# Mutating a nanobody against a phage terminase small subunit-related protein

The target was a phage terminase small subunit-related protein from Bacillaceae, possibly a single domain of it.

Target sequence: MDDTKELDIEDYKQLKTTDIAKNLDIAESTVRKYAQVLEKQGYQFRKDPTLGRIYTSFDELAVNELIKRCQNRIRYGG

Starting nanobody, numbered sequentially rather than by an antibody scheme: QVQLQESGGGSVQAGGSLTLSCAASGYLIVLFSNGWFRQAPGKENEGVAAIRPFSGSTTYADSVKGRFTISRDNAKDTVYLRMNSLKPEDTAIYYCASRPYGSGGRASVRYWGQGTQVTVSS

Predicted complex (target, then binder):
């Protein structure tokens, strides 16, 4: 099995924090908070040394997965 | 707090089947590349199967194509390896592995489980 050819990046559109917040109906601060959670899990954001995180629509999918799991965890209390 | 726990290993006769499980905690498996590796006595670690983040497209080593199937259950954060038509040469310690992934690329480091022994006797 050869994992050296896994796609590192796909043709995903660049998004601003405000775009993700609008698309997912959450606050910009919540987008940033979820990004920090993803980084703690090892998720790799594209970063600019001056501008910080540069988001894409791939990152929006990842944030949406966190939203789904937080909703489920609230329901189960765990 | 990222942890991987393999289960389902054991002894089986040639031609038999086993399903390995890898329970993940501390991360969402849909976001990372997940796979199975194996190491037989006296041999180097070999990649067996992998499943990509989100799309779930899979890759397999030539030696296991058509016999093994990797899958995942994103709700349970569990990765599976269904092994059919097992051969003595499949005998190895099988390891679950996960590689962080994202728009910035994949990490150079993988998280590893402790391994589960699979023994196939003729």
């Amino acid at each position: 099995m050869d994992d050296t050819k896994e796609l590192d990046i796909e043709d995903y559109k660049q998004l601003k924090t405000t775009d993700i917040a609008k698309n997912l109906d959450i606050a910009e601060s919540t987008v940033r908070k979820y990004a920090q959670v993803l980084e703690k899990q090892g998720y790799q954001f594209r970063k600019d040394p001056t501008l910080g995180r540069i988001y894409t629509s791939f990152d929006e999918l990842a944030v949406n997965e966190l939203i789904k799991r937080c909703q489920n965890r609230i329901r189960y209390g765990g | 707090q990222v942890q991987l726990q393999e289960s389902g290993g054991g002894s089986v006769q040639a031609g038999g089947s086993l399903t390995l499980s890898c329970a993940a905690s501390g991360y969402l498996i849909v976001l990372f590349s997940n796979g199975w590796f194996r190491q037989a006595p006296g041999k180097e670690n070999e990649g067996v199967a992998a499943i990509r983040p989100f799309s779930g497209s899979t890759t397999y080593a030539d030696s296991v194509k058509g016999r093994f199937t990797i899958s995942r259950d994103n709700a349970k954060d569990t990765v599976y390896l269904r092994m059919n038509s097992l051969k003595p040469e499949d005998t190895a310690i099988y390891y679950c592995a996960s590689r962080p992934y994202g728009s910035g690329g994949r990490a150079s480091v993988r998280y590893w489980g402790q391994g589960t022994q699979v023994t196939v006797s003729s």

All structures and binding outcomes here were computed, and none was measured.

## Round 1: S103V

S103V put a branched hydrophobic side chain into the binder's CDR3. Ser103 had no assignable contacts, because the starting design had no reliable pose. My read of the prediction was a probable loss in affinity. The variant had no reliable pose either, so contacts could not explain the drop, and the starting design remained the incumbent.

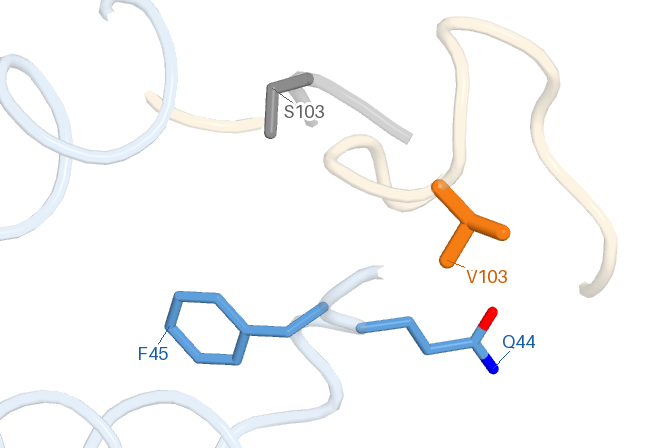
S103V near target Gln44 and Phe45, with the old binder laid onto the new pose (old side chain gray, new one orange, target residues blue). In every panel, a dashed line is a polar contact in that particular model; some don't hold up in repeat predictions, and the text doesn't count them.

## Round 2: A50S

A50S added a hydroxyl to Ala50 in CDR2, which likewise had no defined partner. The binder's predicted hold on the target was about unchanged. There was still no convincing pose, and the mutation was dropped.

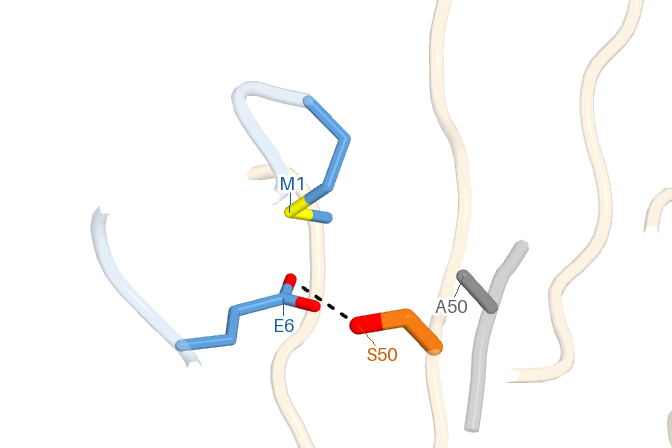
A50S beside target Met1 and Glu6.

## Round 3: Y27G/L28I/G102K/V109Y

Y27G and L28I changed CDR1, while G102K and V109Y changed CDR3. None of the old residues had contacts that could be trusted. The variant was predicted to associate far more readily than the incumbent, and it took over.

A defined pose emerged, with binder Ile28 against target Leu66 and Arg69 and binder Gly27 grazing target Gln41. The binder's Lys102 and Tyr109 made no lasting contact. Removing the bulky Tyr27 may have let CDR1 settle against the target's helices, but no mutation was tested alone.

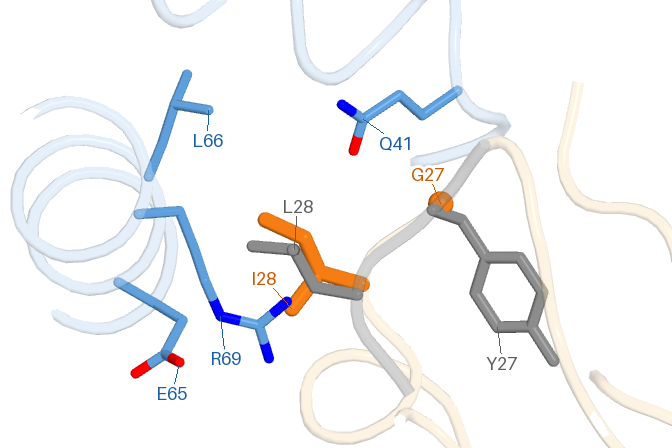
L28I and Y27G with target Gln41, Glu65, Leu66 and Arg69.

## Round 4: F32L/A50L

F32L replaced a CDR1 ring that rested on target Gly42, and A50L enlarged a CDR2 residue with no steady partner. The pair appeared detrimental to modelled binding and was discarded.

Binder Leu50 reached target Met1, but Leu32 made no stable contact. Backbone hydrogen bonds from binder Gln1 and Val2 to target Lys40 and Gln41 disappeared, as did binder Ile28's packing against target Leu66. A flat ring may cover glycine's exposed backbone better than leucine does, although the added bulk at position 50 could also have displaced the binder.

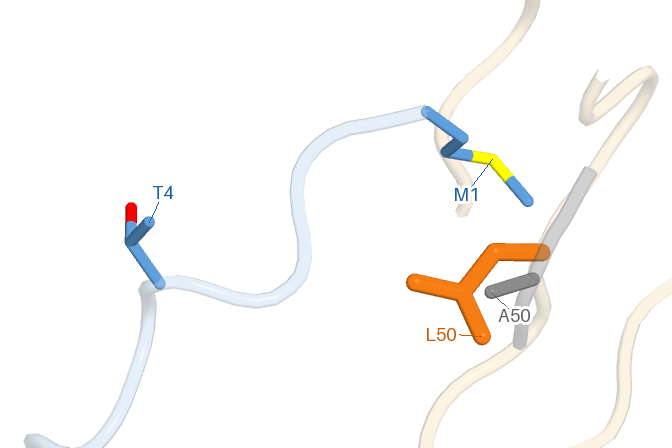
A50L with target Met1 and Thr4.

## Round 5: F54V/R99H

F54V shrank a CDR2 residue lying against target Phe58 and Leu61, and R99H replaced a CDR3 arginine salt-bridged to target Glu6. Predicted affinity went down sharply, so the incumbent stayed.

The variant had no dependable pose. Valine covers less hydrophobic surface than phenylalanine, and histidine is shorter than arginine and mostly neutral, so either could have been responsible.

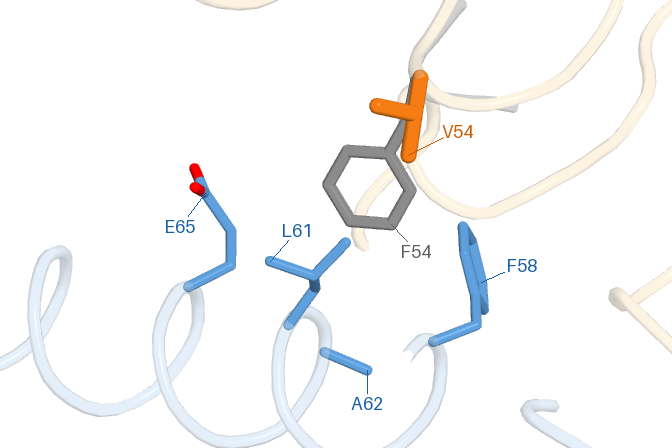
F54V with target Phe58, Leu61, Ala62 and Glu65.

## Round 6: R52Y

R52Y replaced a CDR2 arginine that lay against target Glu6 and Asp8, forming a salt bridge with the former and a hydrogen bond to the latter's backbone. I read the computed result as probably no real difference, and Arg52 was retained.

Binder Tyr52 hydrogen-bonded to the backbone of target Glu6 and leaned on target Leu7. Those contacts apparently compensated, suggesting that this position did not require a positive charge.

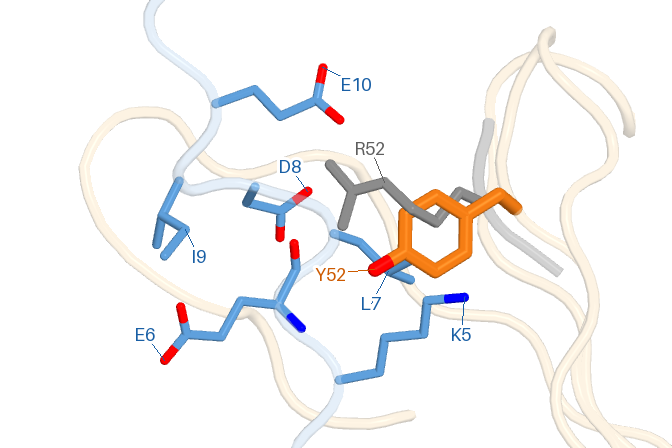
R52Y along target residues Lys5 through Glu10.

## Round 7: S55R/T58S/R99T/P100K

In CDR2, S55R replaced a serine that brushed target Glu10, and T58S a threonine with no regular contact. In CDR3, R99T replaced the partner of target Glu6, and P100K a proline resting on target Gln44. The binder's modelled hold loosened greatly, and none was kept.

No clear pose survived. Losing the salt bridge from binder Arg99 was a plausible cause, shared with round 5, but the other mutations could not be excluded.

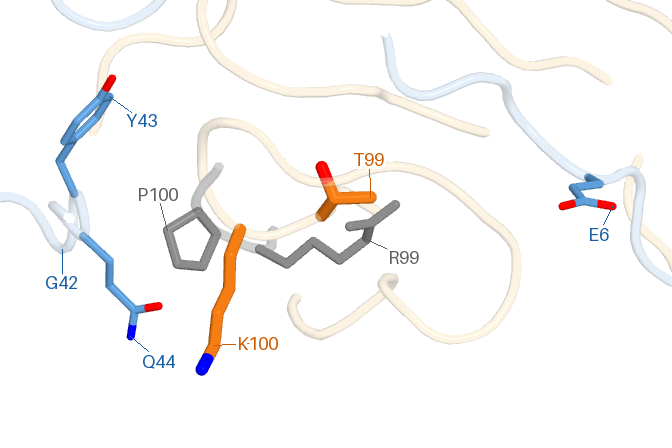
P100K and R99T with target Glu6, Gly42, Tyr43 and Gln44.

## Round 8: F54G

F54G removed the CDR2 side chain that covered target Phe58 and Leu61. The variant was expected to associate far less readily than the incumbent and was rejected.

This mutation alone was enough to erase the defined pose. The ring probably anchored CDR2 on that hydrophobic helical patch, though glycine may also have made the loop too flexible.

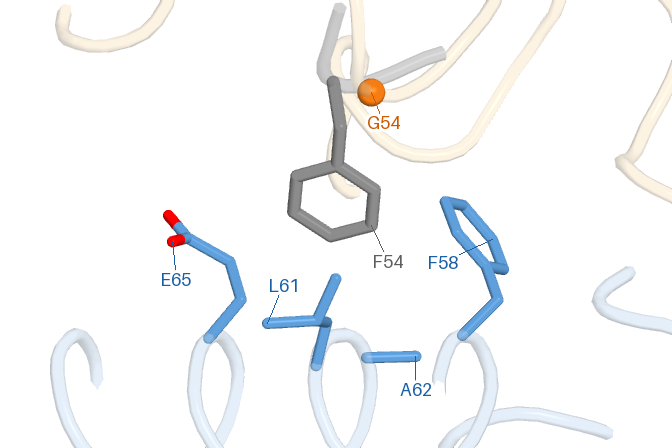
F54G with target Phe58, Leu61, Ala62 and Glu65.

## Round 9: P100N

P100N exchanged the CDR3 proline that sat against target Gln44. It appeared beneficial to predicted binding, and the variant became the incumbent.

Binder Asn100 hydrogen-bonded to the backbone of target Gly42 and Gln44 and to the Gln44 side chain, while packing against Tyr43 and Gln44. Proline cannot donate a hydrogen bond, whereas asparagine's amide both donates and accepts. That likely suited the exposed polar groups of this target loop.

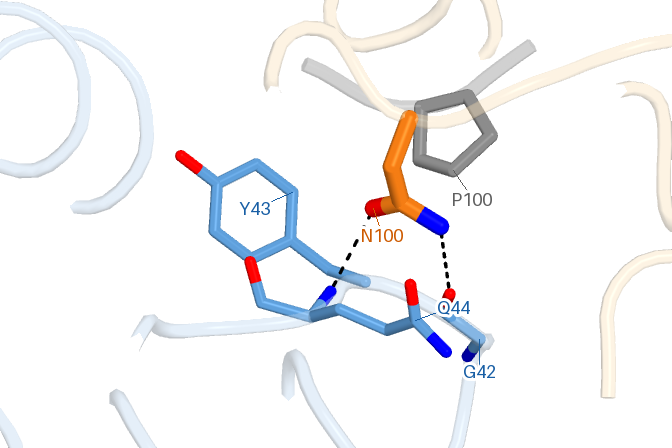
P100N with target Gly42, Tyr43 and Gln44.

## Round 10: Y109N/R110Q

Y109N and R110Q altered CDR3 residues that only skimmed target Asp3 and Gln44, respectively. Predicted affinity fell steeply, and both were dropped.

The variant lacked a reliable pose, which such marginal contacts did not explain. The old residues may have supported the shape of CDR3, or binder Arg110 may have offered favorable charge near an acidic surface.

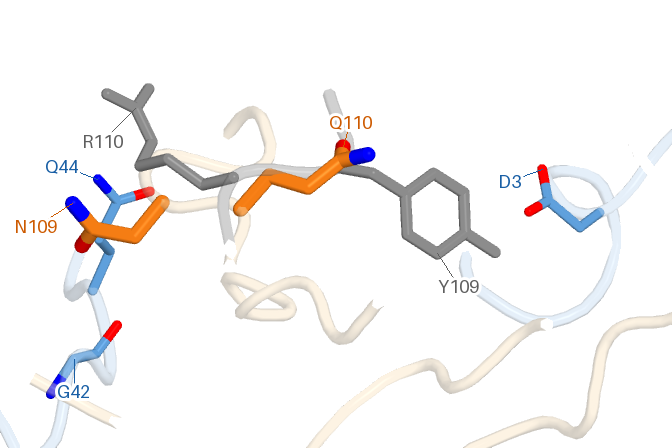
R110Q and Y109N near target Asp3, Gly42 and Gln44, with the variant laid onto the earlier design's pose.

## Round 11: V30P/R52E/R99I/Y109T

V30P changed a CDR1 residue touching target Glu65. R52E reversed the charge of a CDR2 residue that paired with target Glu6 and lay against Leu7. In CDR3, R99I and Y109T replaced residues that by then only grazed target Leu7 and Asp3. My read of the prediction was a probable large loss in affinity, and the incumbent stood.

No trustworthy pose remained. Binder Glu52 could have repelled the target's acidic N-terminal stretch, and proline could have distorted CDR1, but the effects were inseparable.

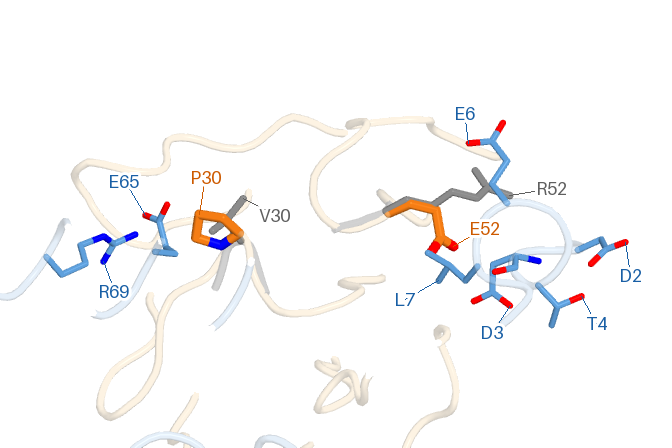
R52E and V30P near target Asp3, Glu6, Leu7, Glu65 and Arg69, with the variant laid onto the earlier design's pose.

## Round 12: L31V/F32G

L31V shortened a CDR1 residue nestled against target Tyr43, Ala62 and Glu65, and F32G removed the ring lying on target Gly42 and Tyr43. The binder's computed hold loosened greatly, so the pair was discarded.

Binder Val31 still reached target Tyr43 and Ala62, but Gly32 had no steady partner. Binder Ile28 picked up target Glu65, while binder Asn100 lost its packing against target Tyr43. The missing ring seemed the likelier cause, in line with round 4.

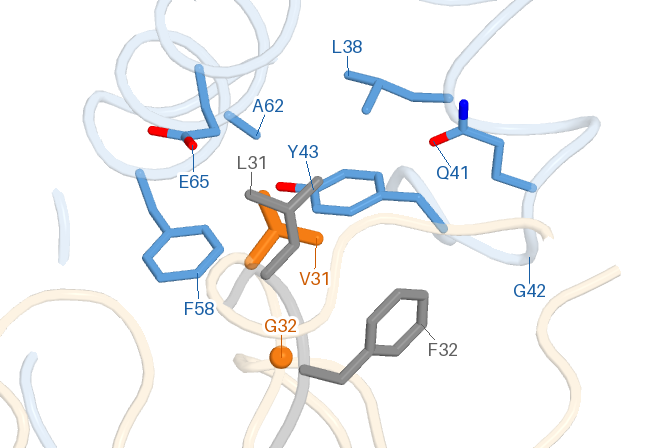
L31V and F32G with target Gly42, Tyr43, Ala62 and Glu65.

## Round 13: G26Q/L31V/R52T/S57H

In CDR1, G26Q changed a glycine that brushed target Gln41, and L31V again shortened the leucine against target Tyr43, Ala62 and Glu65. In CDR2, R52T replaced the arginine on target Glu6 and Leu7, and S57H a serine without a stable contact. The variant was predicted to associate more readily than the incumbent, and all four mutations were carried forward.

The pose shifted. Binder Gln26 still only brushed target Gln41, binder Val31 kept target Tyr43 and Ala62, and neither Thr52 nor His57 found a steady partner. Binder Ile28 gained a backbone hydrogen bond to target Gln41 and packing against Glu65, while binder Ala50 left target Met1. The benefit may have come from this reseating. Tolerance of L31V here also pointed toward F32G as the problem in round 12.

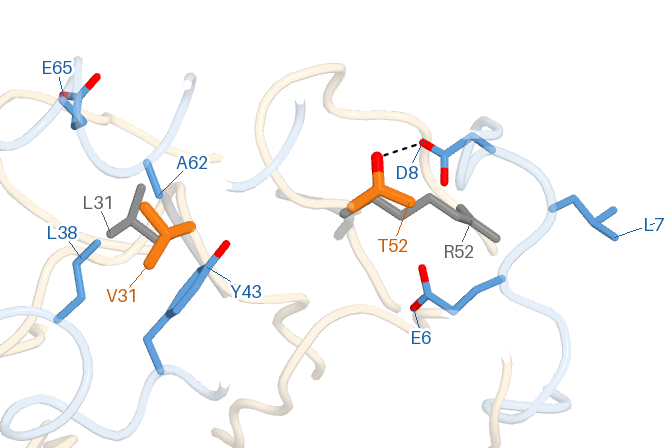
L31V and R52T with target Glu6, Leu7, Tyr43, Ala62 and Glu65.

## Round 14: T52V/Y101I

T52V swapped a hydroxyl for a methyl on a CDR2 residue without a lasting contact. Y101I replaced a CDR3 tyrosine resting on target Phe58. The pair appeared beneficial to modelled binding and gave a new incumbent.

The pose moved again. Binder Val52 met target Leu7, and binder Ile101 settled among target Leu7, Asp8, Ile9, Tyr12 and Phe58. Binder Ala50, Pro53 and Arg99 gained packing against target Met1, Leu7 and Glu6, respectively. Compact, branched side chains probably fitted the hydrophobic surface around target Leu7 well, though neither mutation could be credited alone.

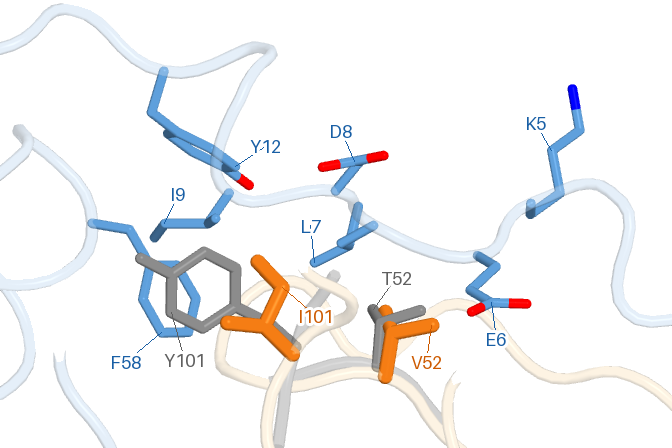
Y101I and T52V with target Leu7, Asp8, Ile9, Tyr12 and Phe58.

## Round 15: R99N/Y111L

In CDR3, R99N replaced an arginine now salt-bridged to target Asp3 and Glu6. Y111L replaced a tyrosine that lay on target Gly42 and hydrogen-bonded to its backbone. Predicted affinity went far down, and neither was kept.

Binder Asn99 had no stable contact, and Leu111 hardly reached target Gly42. Binder Pro53 and Ile101 lost target Leu7, and binder Asn100 lost its hydrogen bond to target Gly42. New contacts from binder Val31, Gly47 and Arg110 to target Glu65, Met1 and Gln44, respectively, evidently did not compensate. The old polar contacts had probably helped hold CDR3 in place.

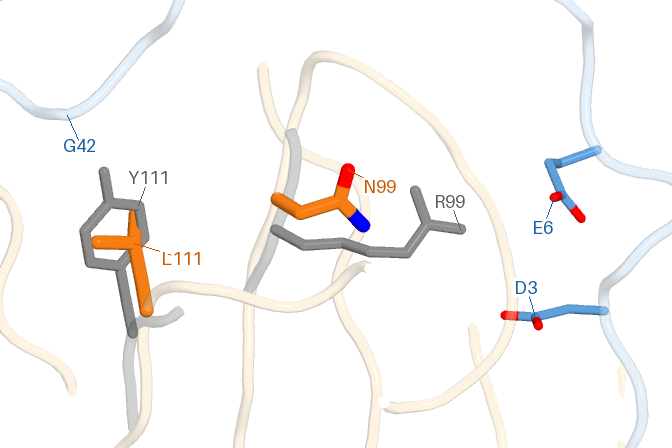
R99N and Y111L with target Asp3, Glu6 and Gly42.

## Round 16: I101P

I101P replaced the CDR3 isoleucine seated among target Leu7, Asp8, Ile9, Tyr12 and Phe58. I read the computed outcome as probably a large loss in affinity, and Ile101 stayed.

Binder Pro101 touched only target Tyr43 and Phe58. Binder Arg99 and Lys102 both came away from target Glu6, breaking the arginine's salt bridge to it. Proline's shorter reach and constrained backbone likely drew the loop off the target's N-terminal stretch.

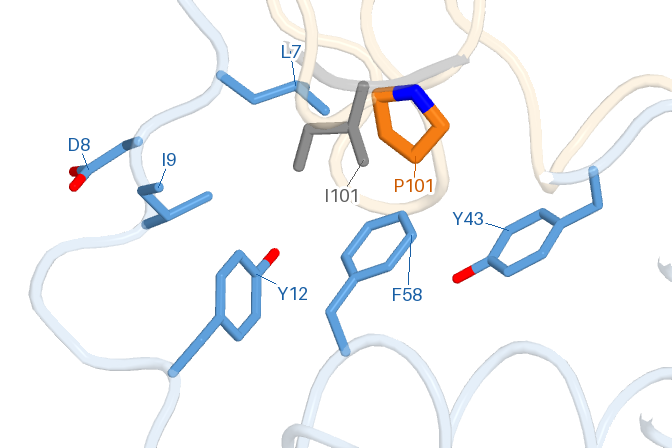
I101P with target Leu7, Asp8, Ile9, Tyr12, Tyr43 and Phe58.

## Round 17: F32L/R110F

F32L replaced the CDR1 ring on target Gly42 and Tyr43, and R110F a CDR3 arginine in glancing contact with target Gln44. The binder's predicted hold loosened greatly, and the incumbent was retained.

There was no dependable pose to inspect. Both positions had been changed in earlier unfavorable combinations, so either mutation might have contributed.

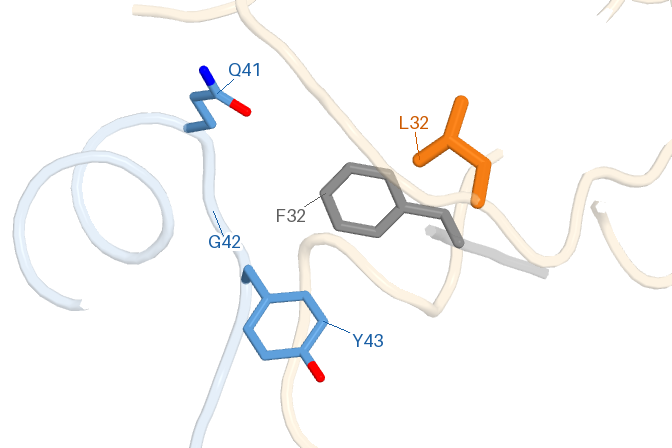
F32L near target Gln41, Gly42 and Tyr43, with the variant laid onto the earlier design's pose.

## The resulting design

The round 14 variant was the best overall, with a well-defined modelled interface and far better predicted binding than the start. It carried G26Q/Y27G/L28I/L31V/R52V/S57H/P100N/Y101I/G102K/V109Y.

Final sequence: QVQLQESGGGSVQAGGSLTLSCAASQGIIVVFSNGWFRQAPGKENEGVAAIVPFSGHTTYADSVKGRFTISRDNAKDTVYLRMNSLKPEDTAIYYCASRNIKSGGRASYRYWGQGTQVTVSS

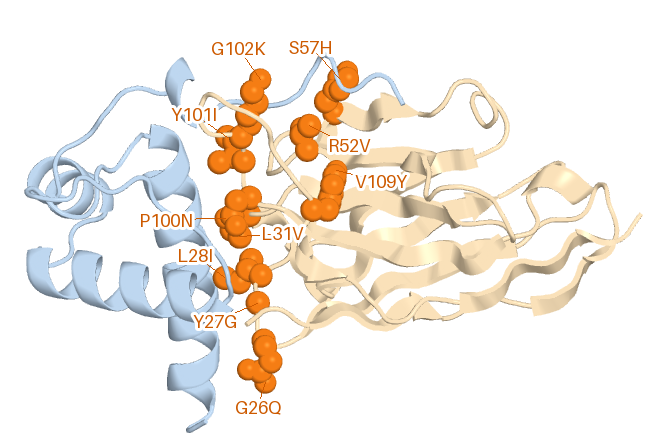
The whole final complex, with the target pale blue, the binder pale orange and side chains that differ from the start as orange spheres.

## What the predictions favored

The predictions favored hydrophobic cover for the target's helices: binder Phe54 on target Phe58 and Leu61, binder Ile28 on target Glu65, Leu66 and Arg69, and an aliphatic residue at binder position 31 on target Ala62. For the target's Gly42 to Gln44 loop, they favored a hydrogen-bonding amide at binder position 100, flanked by the rings of Phe32 and Tyr111.

Along the target's N-terminal stretch, they favored compact hydrophobic residues with positive charge nearby. Binder Val52 and Ile101 covered target Leu7, binder Arg99 paired with target Asp3 and Glu6, and the backbone of binder Lys102 hydrogen-bonded to that of target Leu7 and Ile9. Binder position 52 did not need its charge.

The clearest things to avoid in the binder, each isolated by a single mutation, were glycine at 54 and proline at 100 or 101. Every variant that replaced Phe32, Arg99, Tyr109 or Arg110 was also predicted to bind worse. Those mutations always came with others, but they argued for keeping these residues, even the ones with little direct contact.